Substitutions in a minibinder against bacterial TsaE

A phenylalanine on a target loop marked one side of the binding site on TsaE, the tRNA threonylcarbamoyladenosine biosynthesis protein. The site continued across neighbouring strands and helices. All structures were computed, and every change in binding reflects a model's assessment of the interface rather than a measurement.

Target sequence: MNLLLKSPAATRRLGLKLGAAIEPGDFIALTGDLGAGKTVLVKAIAEGAKVPEPATSPTFALVNVYRGRIQLQHLDLYRLTGPAELFALGFDDLLAEPAATVCEWAEKAEKALPKDRLDIALEHAGPRSRKARLTATGERGERLLKAATTR

Starting 90-residue binder: MSEDEEREAEDLRAKREQFRLAVRRNLRANRAMLDNPSEEGYELVIESYEEMIELYEEFGADVFFPEALPQLRERLERVREALERFREQQ

Backbone model:
Amino acid sequence: MNLLLKSPAATRRLGLKLGAAIEPGDFIALTGDLGAGKTVLVKAIAEGAKVPEPATSPTFALVNVYRGRIQLQHLDLYRLTGPAELFALGFDDLLAEPAATVCEWAEKAEKALPKDRLDIALEHAGPRSRKARLTATGERGERLLKAATTR
Amino acid sequence: MSEDEEREAEDLRAKREQFRLAVRRNLRANRAMLDNPSEEGYELVIESYEEMIELYEEFGADVFFPEALPQLRERLERVREALERFREQQ
């Protein structure tokens, strides 16, 4: 599924829809270059999930945890260099938590990503516009994709 | 792999396991604070960051990214400030 996000407001609306739909056990994998809008999307997801504080980047492969309607855990794997660091982070332990996960630079986790997930690849399409490619895998991924594209 | 290389690999795994467990304790403490903030809860979060920092200083980049240490210290300072604000509201 390909979406044209004409402005940061469109990215925010996508995030709000996803945030309203996430459930414990859901995983959203974000990819795309620096400045492509991943952090804007995460902030909107947290807002849509009723997290009262603004989400901030966990920076350098640390984890931020939030309480909104459900628990949300936010990862940024930008600095990840290999599986040993993913292990030290406790990635598998995080996946076992009754929480939704949003993971920036998710390609760094490679085969460790859960099979049942939503992938969102963000690309520049213009100075203020982005293109989002949404790919669902499994029942959780499909439910999230439907939520992102309904209405 | 030589005997020395195998021992070094096992030492690295043990160090990474210790750090992973410290990360787990920190996240558990932070999650508990999401539902029930308390002075004791703040102190546990602080202690868990101190533990992660101590392990990182002892083991260095063998266990995690070099850039993580400044971030852990920043997080620790923010929690200390949050505890002071919590105490002022009591």

The binder's first helix ran from target F87 to target R67, while a binder loop and the third helix lay near target F60 and L62. Each mutant was made from, and compared with, the baseline, the best design up to that point. Residues belong to the binder unless marked as the target's.

R20K, V23L, F64V and R75N were likely to be highly detrimental to binding. R20 had packed on target F87 and formed a salt bridge with target D93, and lysine did neither. N75 lost arginine's hydrogen bonds to the target backbone, and V64 barely reached the target. New packing of L23 on target F60 apparently could not compensate.

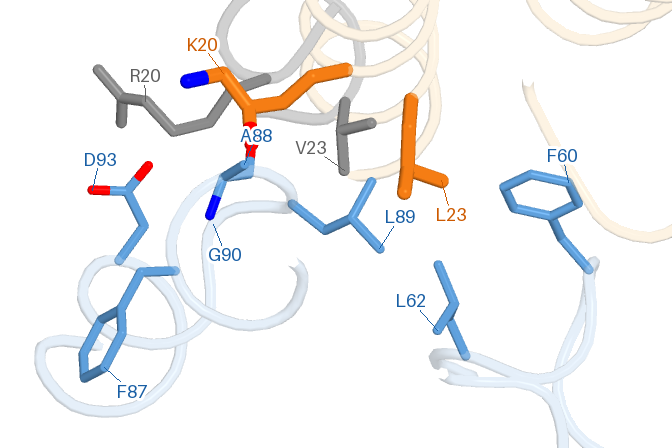
R20K and V23L near target F60, F87 and D93, with old side chains gray, new ones orange and target residues blue. These views use one predicted model apiece and draw its polar contacts as dashes; some don't hold up in repeat predictions, and the text doesn't count them.

R20K, R24Y, E67D and Q71N lowered predicted affinity sharply. The mutant could not be placed reliably, so its contacts were unknown. The substitutions altered side chains that had engaged target F87, D93, R79 and T59.

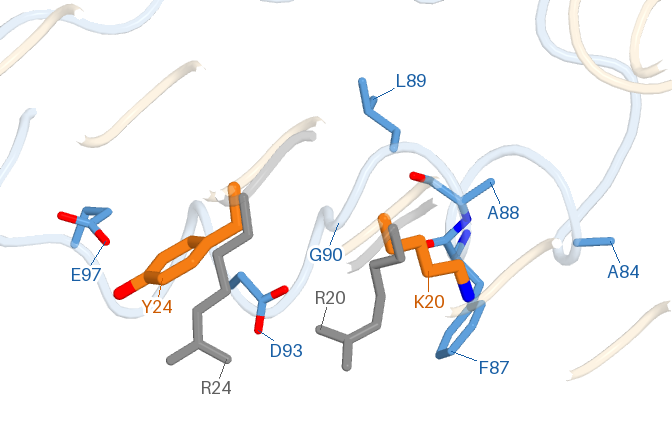
R20K and R24Y, superimposed on the baseline pose, near target F87, D93 and E97.

In this binder, L27V, N30R and E58R boosted predicted binding. On the first helix, V27 packed on target L94 instead of target V63, whose backbone now accepted a hydrogen bond from the longer R30. R28 gained a salt bridge with target E97, while R58 made no lasting contact. The new polar bonds may have helped, and this mutant became the baseline.

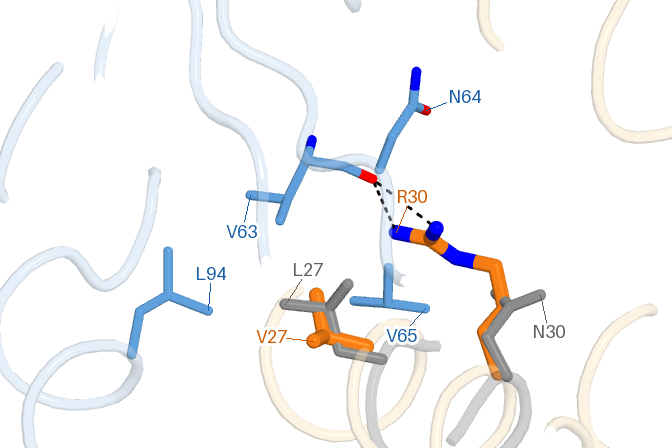
L27V and N30R near target V63, V65 and L94.

Against the target, the E17K, F19H and F64L mutant was predicted to perform worse than the baseline. H19 exchanged packing on target A88 for a hydrogen bond to its backbone, and L64 lost target A61. Position 17 still only grazed target F87. Reduced hydrophobic contact was a possible cause.

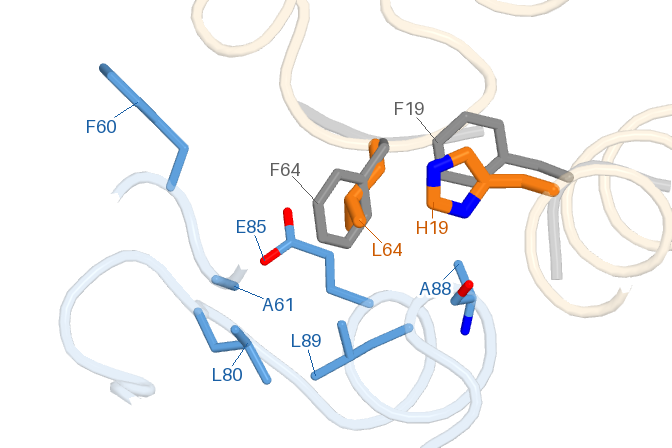
F64L and F19H near target A61, E85 and A88.

V27I, D62E, F65G and Q71D were likely detrimental to binding. In the loop, F65 had packed on target F60, A61, R79 and E85, and glycine, lacking a side chain, lost this contact. D71 kept the hydrogen bond to target T59 but left target F60. I27 added target V63, and E62 stayed off the interface.

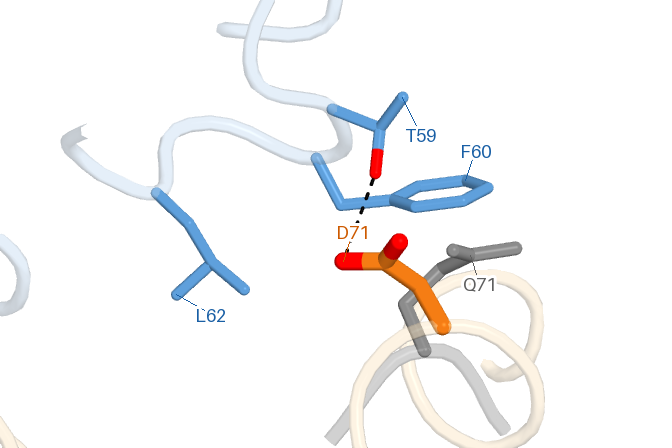
Q71D near target T59, F60 and L62.

R24Q, F64Y and E67L greatly lowered predicted affinity. Q24 withdrew from target D93 and carried no positive charge to complement it. Y64 lost target A61, while L67 still packed on target F60. These modest changes did not explain so large a drop.

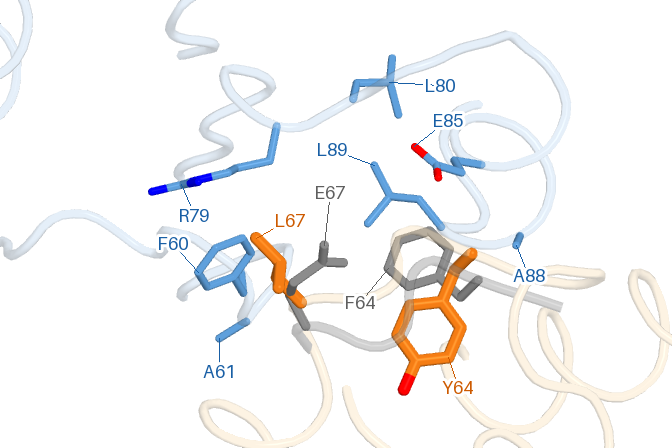
F64Y and E67L near target F60, A61 and E85.

L12A, R13F, R24K and R31A strengthened modelled binding. R13 had made no stable contact, whereas F13 packed on target F87, a plausible aromatic gain. K24 stayed on target D93, and A12 lay off the interface. A31 gave up hydrogen bonds to target Q71 and Q73 and a salt bridge with target E97, which were evidently dispensable here. This mutant became the baseline.

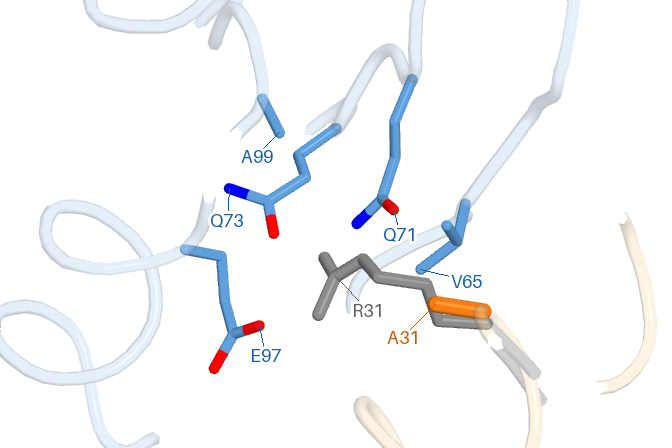
R31A near target Q71, Q73 and E97.

The R16Y, V27I and F65S mutant was predicted to bind less well than the baseline. Y16 kept target A84 and F87 but lost A88, and I27 again added target V63. The small, polar S65 only brushed target F60 and E85. As with glycine, losing the ring may have mattered, although V27I accompanied both substitutions.

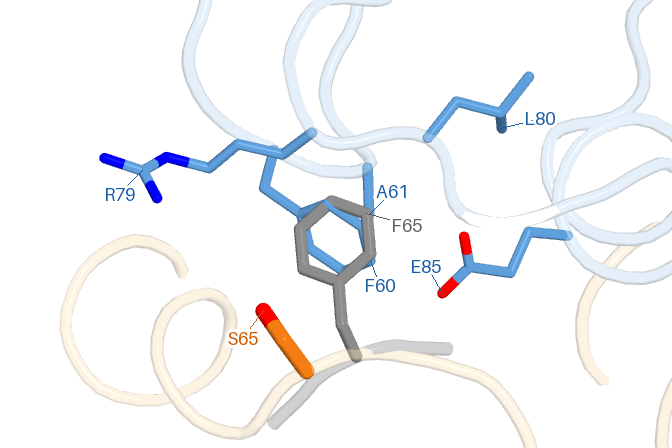
F65S near target F60, R79 and E85.

R16K, R20I and V63P were expected to harm binding severely. The binder shifted on the target, with K16 forming a salt bridge to target E85 and I20 packing on target E85, A88 and L89. P63 made no lasting contact. The salt bridge to target D93 disappeared, and F13 and E17 left target F87.

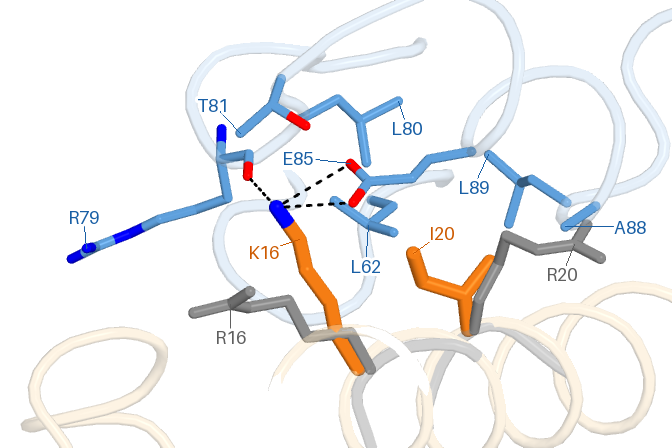
R20I and R16K near target R79, E85 and A88, with the baseline binder superimposed on the mutant pose.

E17D, R20Q, R30Q and F64Y caused a large fall in predicted affinity. Neutral Q20 hydrogen-bonded to target D93 but lost the salt bridge and the packing on target F87, from which the shorter D17 also retreated. Y64 lost stable contact. Q30 added a hydrogen bond to the backbone of target V65, apparently too little to offset these losses.

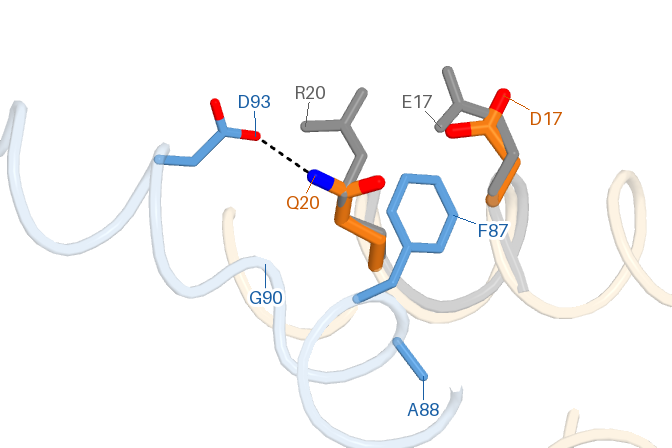
R20Q and E17D near target F87, G90 and D93.

In this binder, E67K and R75W strongly reduced predicted binding. K67 still packed on target F60. On the third helix, R75 had hydrogen-bonded to target N64 and the backbone of target L62 and V63, but tryptophan made only glancing contact. This stretch probably suited arginine's long reach and multiple hydrogen-bond donors.

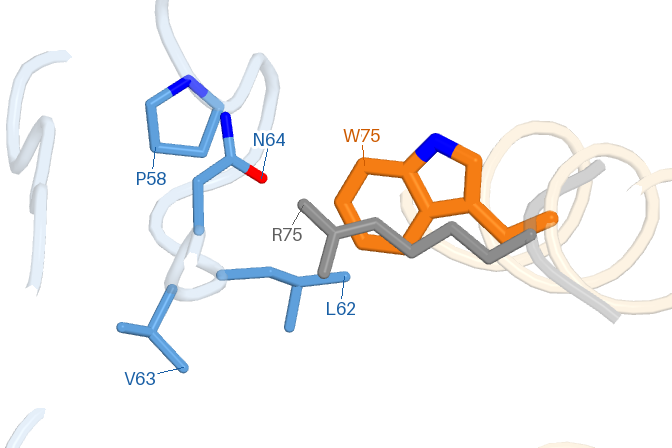
R75W near target L62, V63 and N64.

The E17Q and F64M mutant was predicted to perform on par with the baseline. Q17 kept its packing on target F87, and the flexible M64 retained target E85 and L89 while adding A88. The extra contact brought no clear benefit, and the baseline was kept.

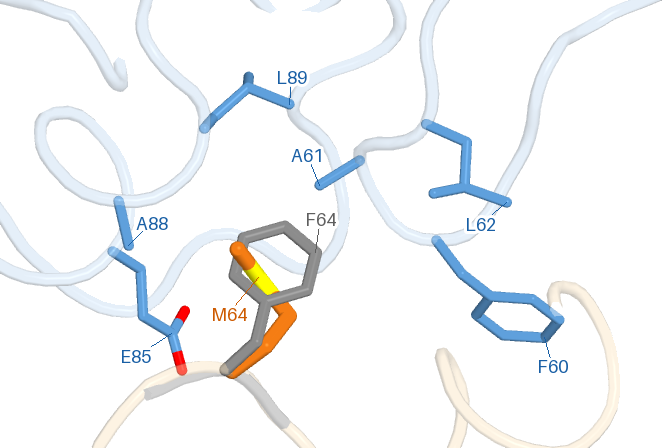
F64M near target E85, A88 and L89.

R20S and V63W were likely to be very damaging to binding. The short S20 contacted target A88 but no longer reached target F87 or D93. W63 made no stable contact where valine had made little, so the loss of arginine was the more probable cause.

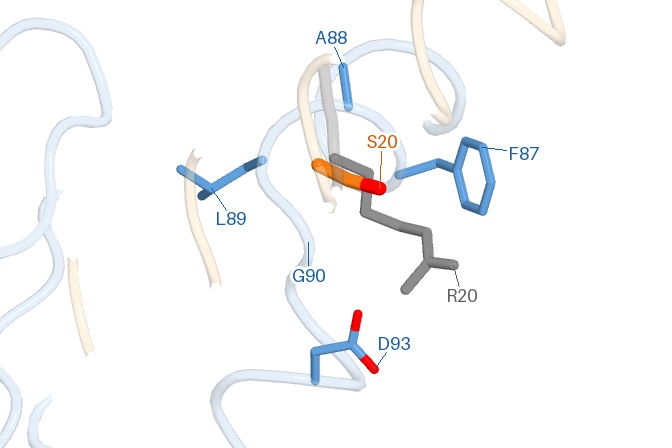
R20S near target F87, A88 and D93.

L34W and F64Y lowered predicted affinity. W34 kept leucine's packing on target V65, Y66 and R67 and added target Q71. Y64 gained target A88 and a hydrogen bond to the backbone of target A61. These gains left the decline unexplained.

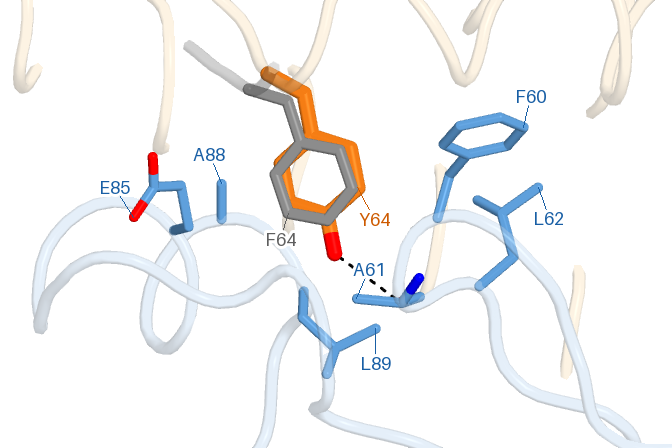
F64Y near target A61, E85, A88 and L89.

V27Q, L34F and E67D greatly weakened modelled binding. No reliable pose emerged. A polar glutamine may have been ill suited to the position facing target L94, but the effects of the substitutions could not be separated.

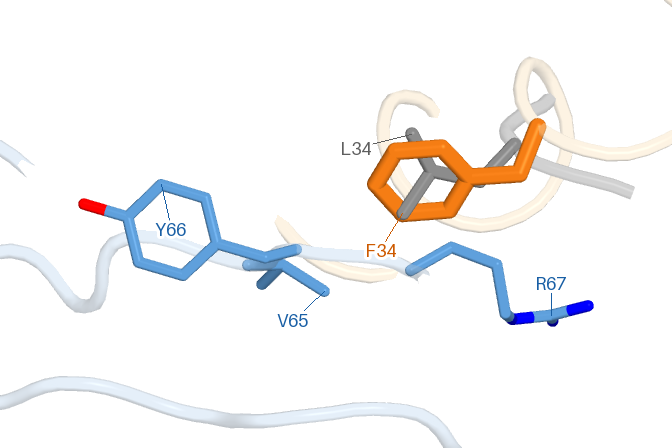
L34F near target V65, Y66 and R67.

Against the target, the F19M, R28E, L34F and E67N mutant was predicted to fall below the baseline. M19, F34 and N67 kept their predecessors' packing partners. E28, however, replaced the salt bridge to target E97 with a nearby like charge, suggesting repulsion.

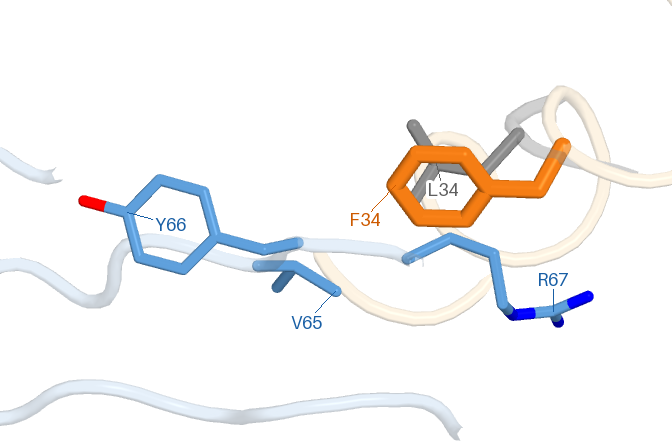
L34F near target V65, Y66 and R67.

G41A and F64L were likely beneficial for binding, and this mutant became the baseline. The direct contacts did not explain the gain, since L64 only grazed target E85 and A88 where phenylalanine had packed on target E85 and L89. A41 lay off the interface, although alanine may have stabilized the second helix. Elsewhere, R20, R30 and D35 gained packing, while F65 left target F60 and R79.

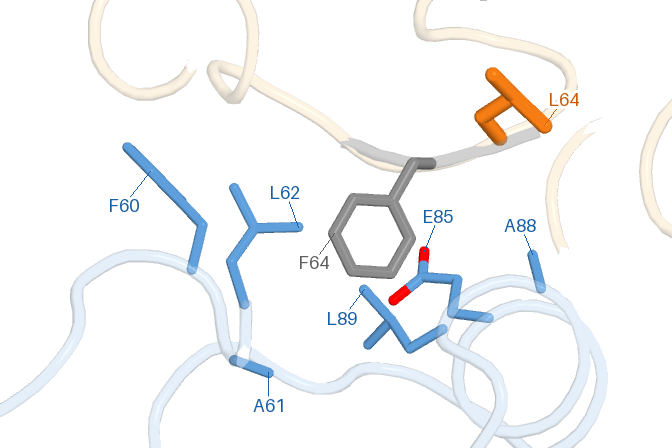
F64L near target E85, A88 and L89.

This was the best design overall, carrying L12A, R13F, R24K, L27V, N30R, R31A, G41A, E58R and F64L. Its interface was modelled with confidence, and its predicted binding was far better than the starting binder's.

Final sequence: MSEDEEREAEDAFAKREQFRLAVKRNVRARAAMLDNPSEEAYELVIESYEEMIELYERFGADVLFPEALPQLRERLERVREALERFREQQ

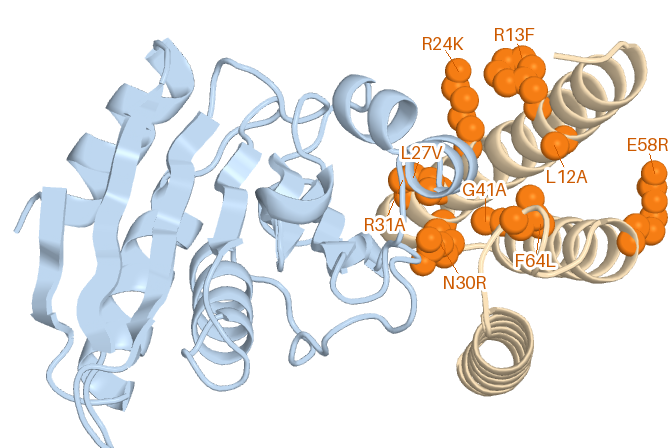
The final complex, with the target pale blue, the binder pale orange and side chains that differ from the start as orange spheres.

Because substitutions were always combined, individual preferences remained inferences. The predictions most consistently favored arginine at position 20, spanning target F87 and D93, and at position 75, hydrogen-bonding to target L62, V63 and N64. Every mutant that replaced either fared far worse. They also favored positive side chains at 24 and 28, facing target D93 and E97, and arginine at 30 against the target backbone. Packing in the best design came from F13, R16 and E17 on target F87, V27 on target L94, L34 on target V65 to R67, and F65, Q71 and L72 around target L62, with D35 pairing with target R67.

Position 64 accommodated leucine or methionine in some combinations, whereas tyrosine appeared only in poorer mutants. The predictions likewise disfavored designs with a negative charge at 28, an aromatic residue at 34, a very small residue at 65, or a replacement for E67 beside target F60.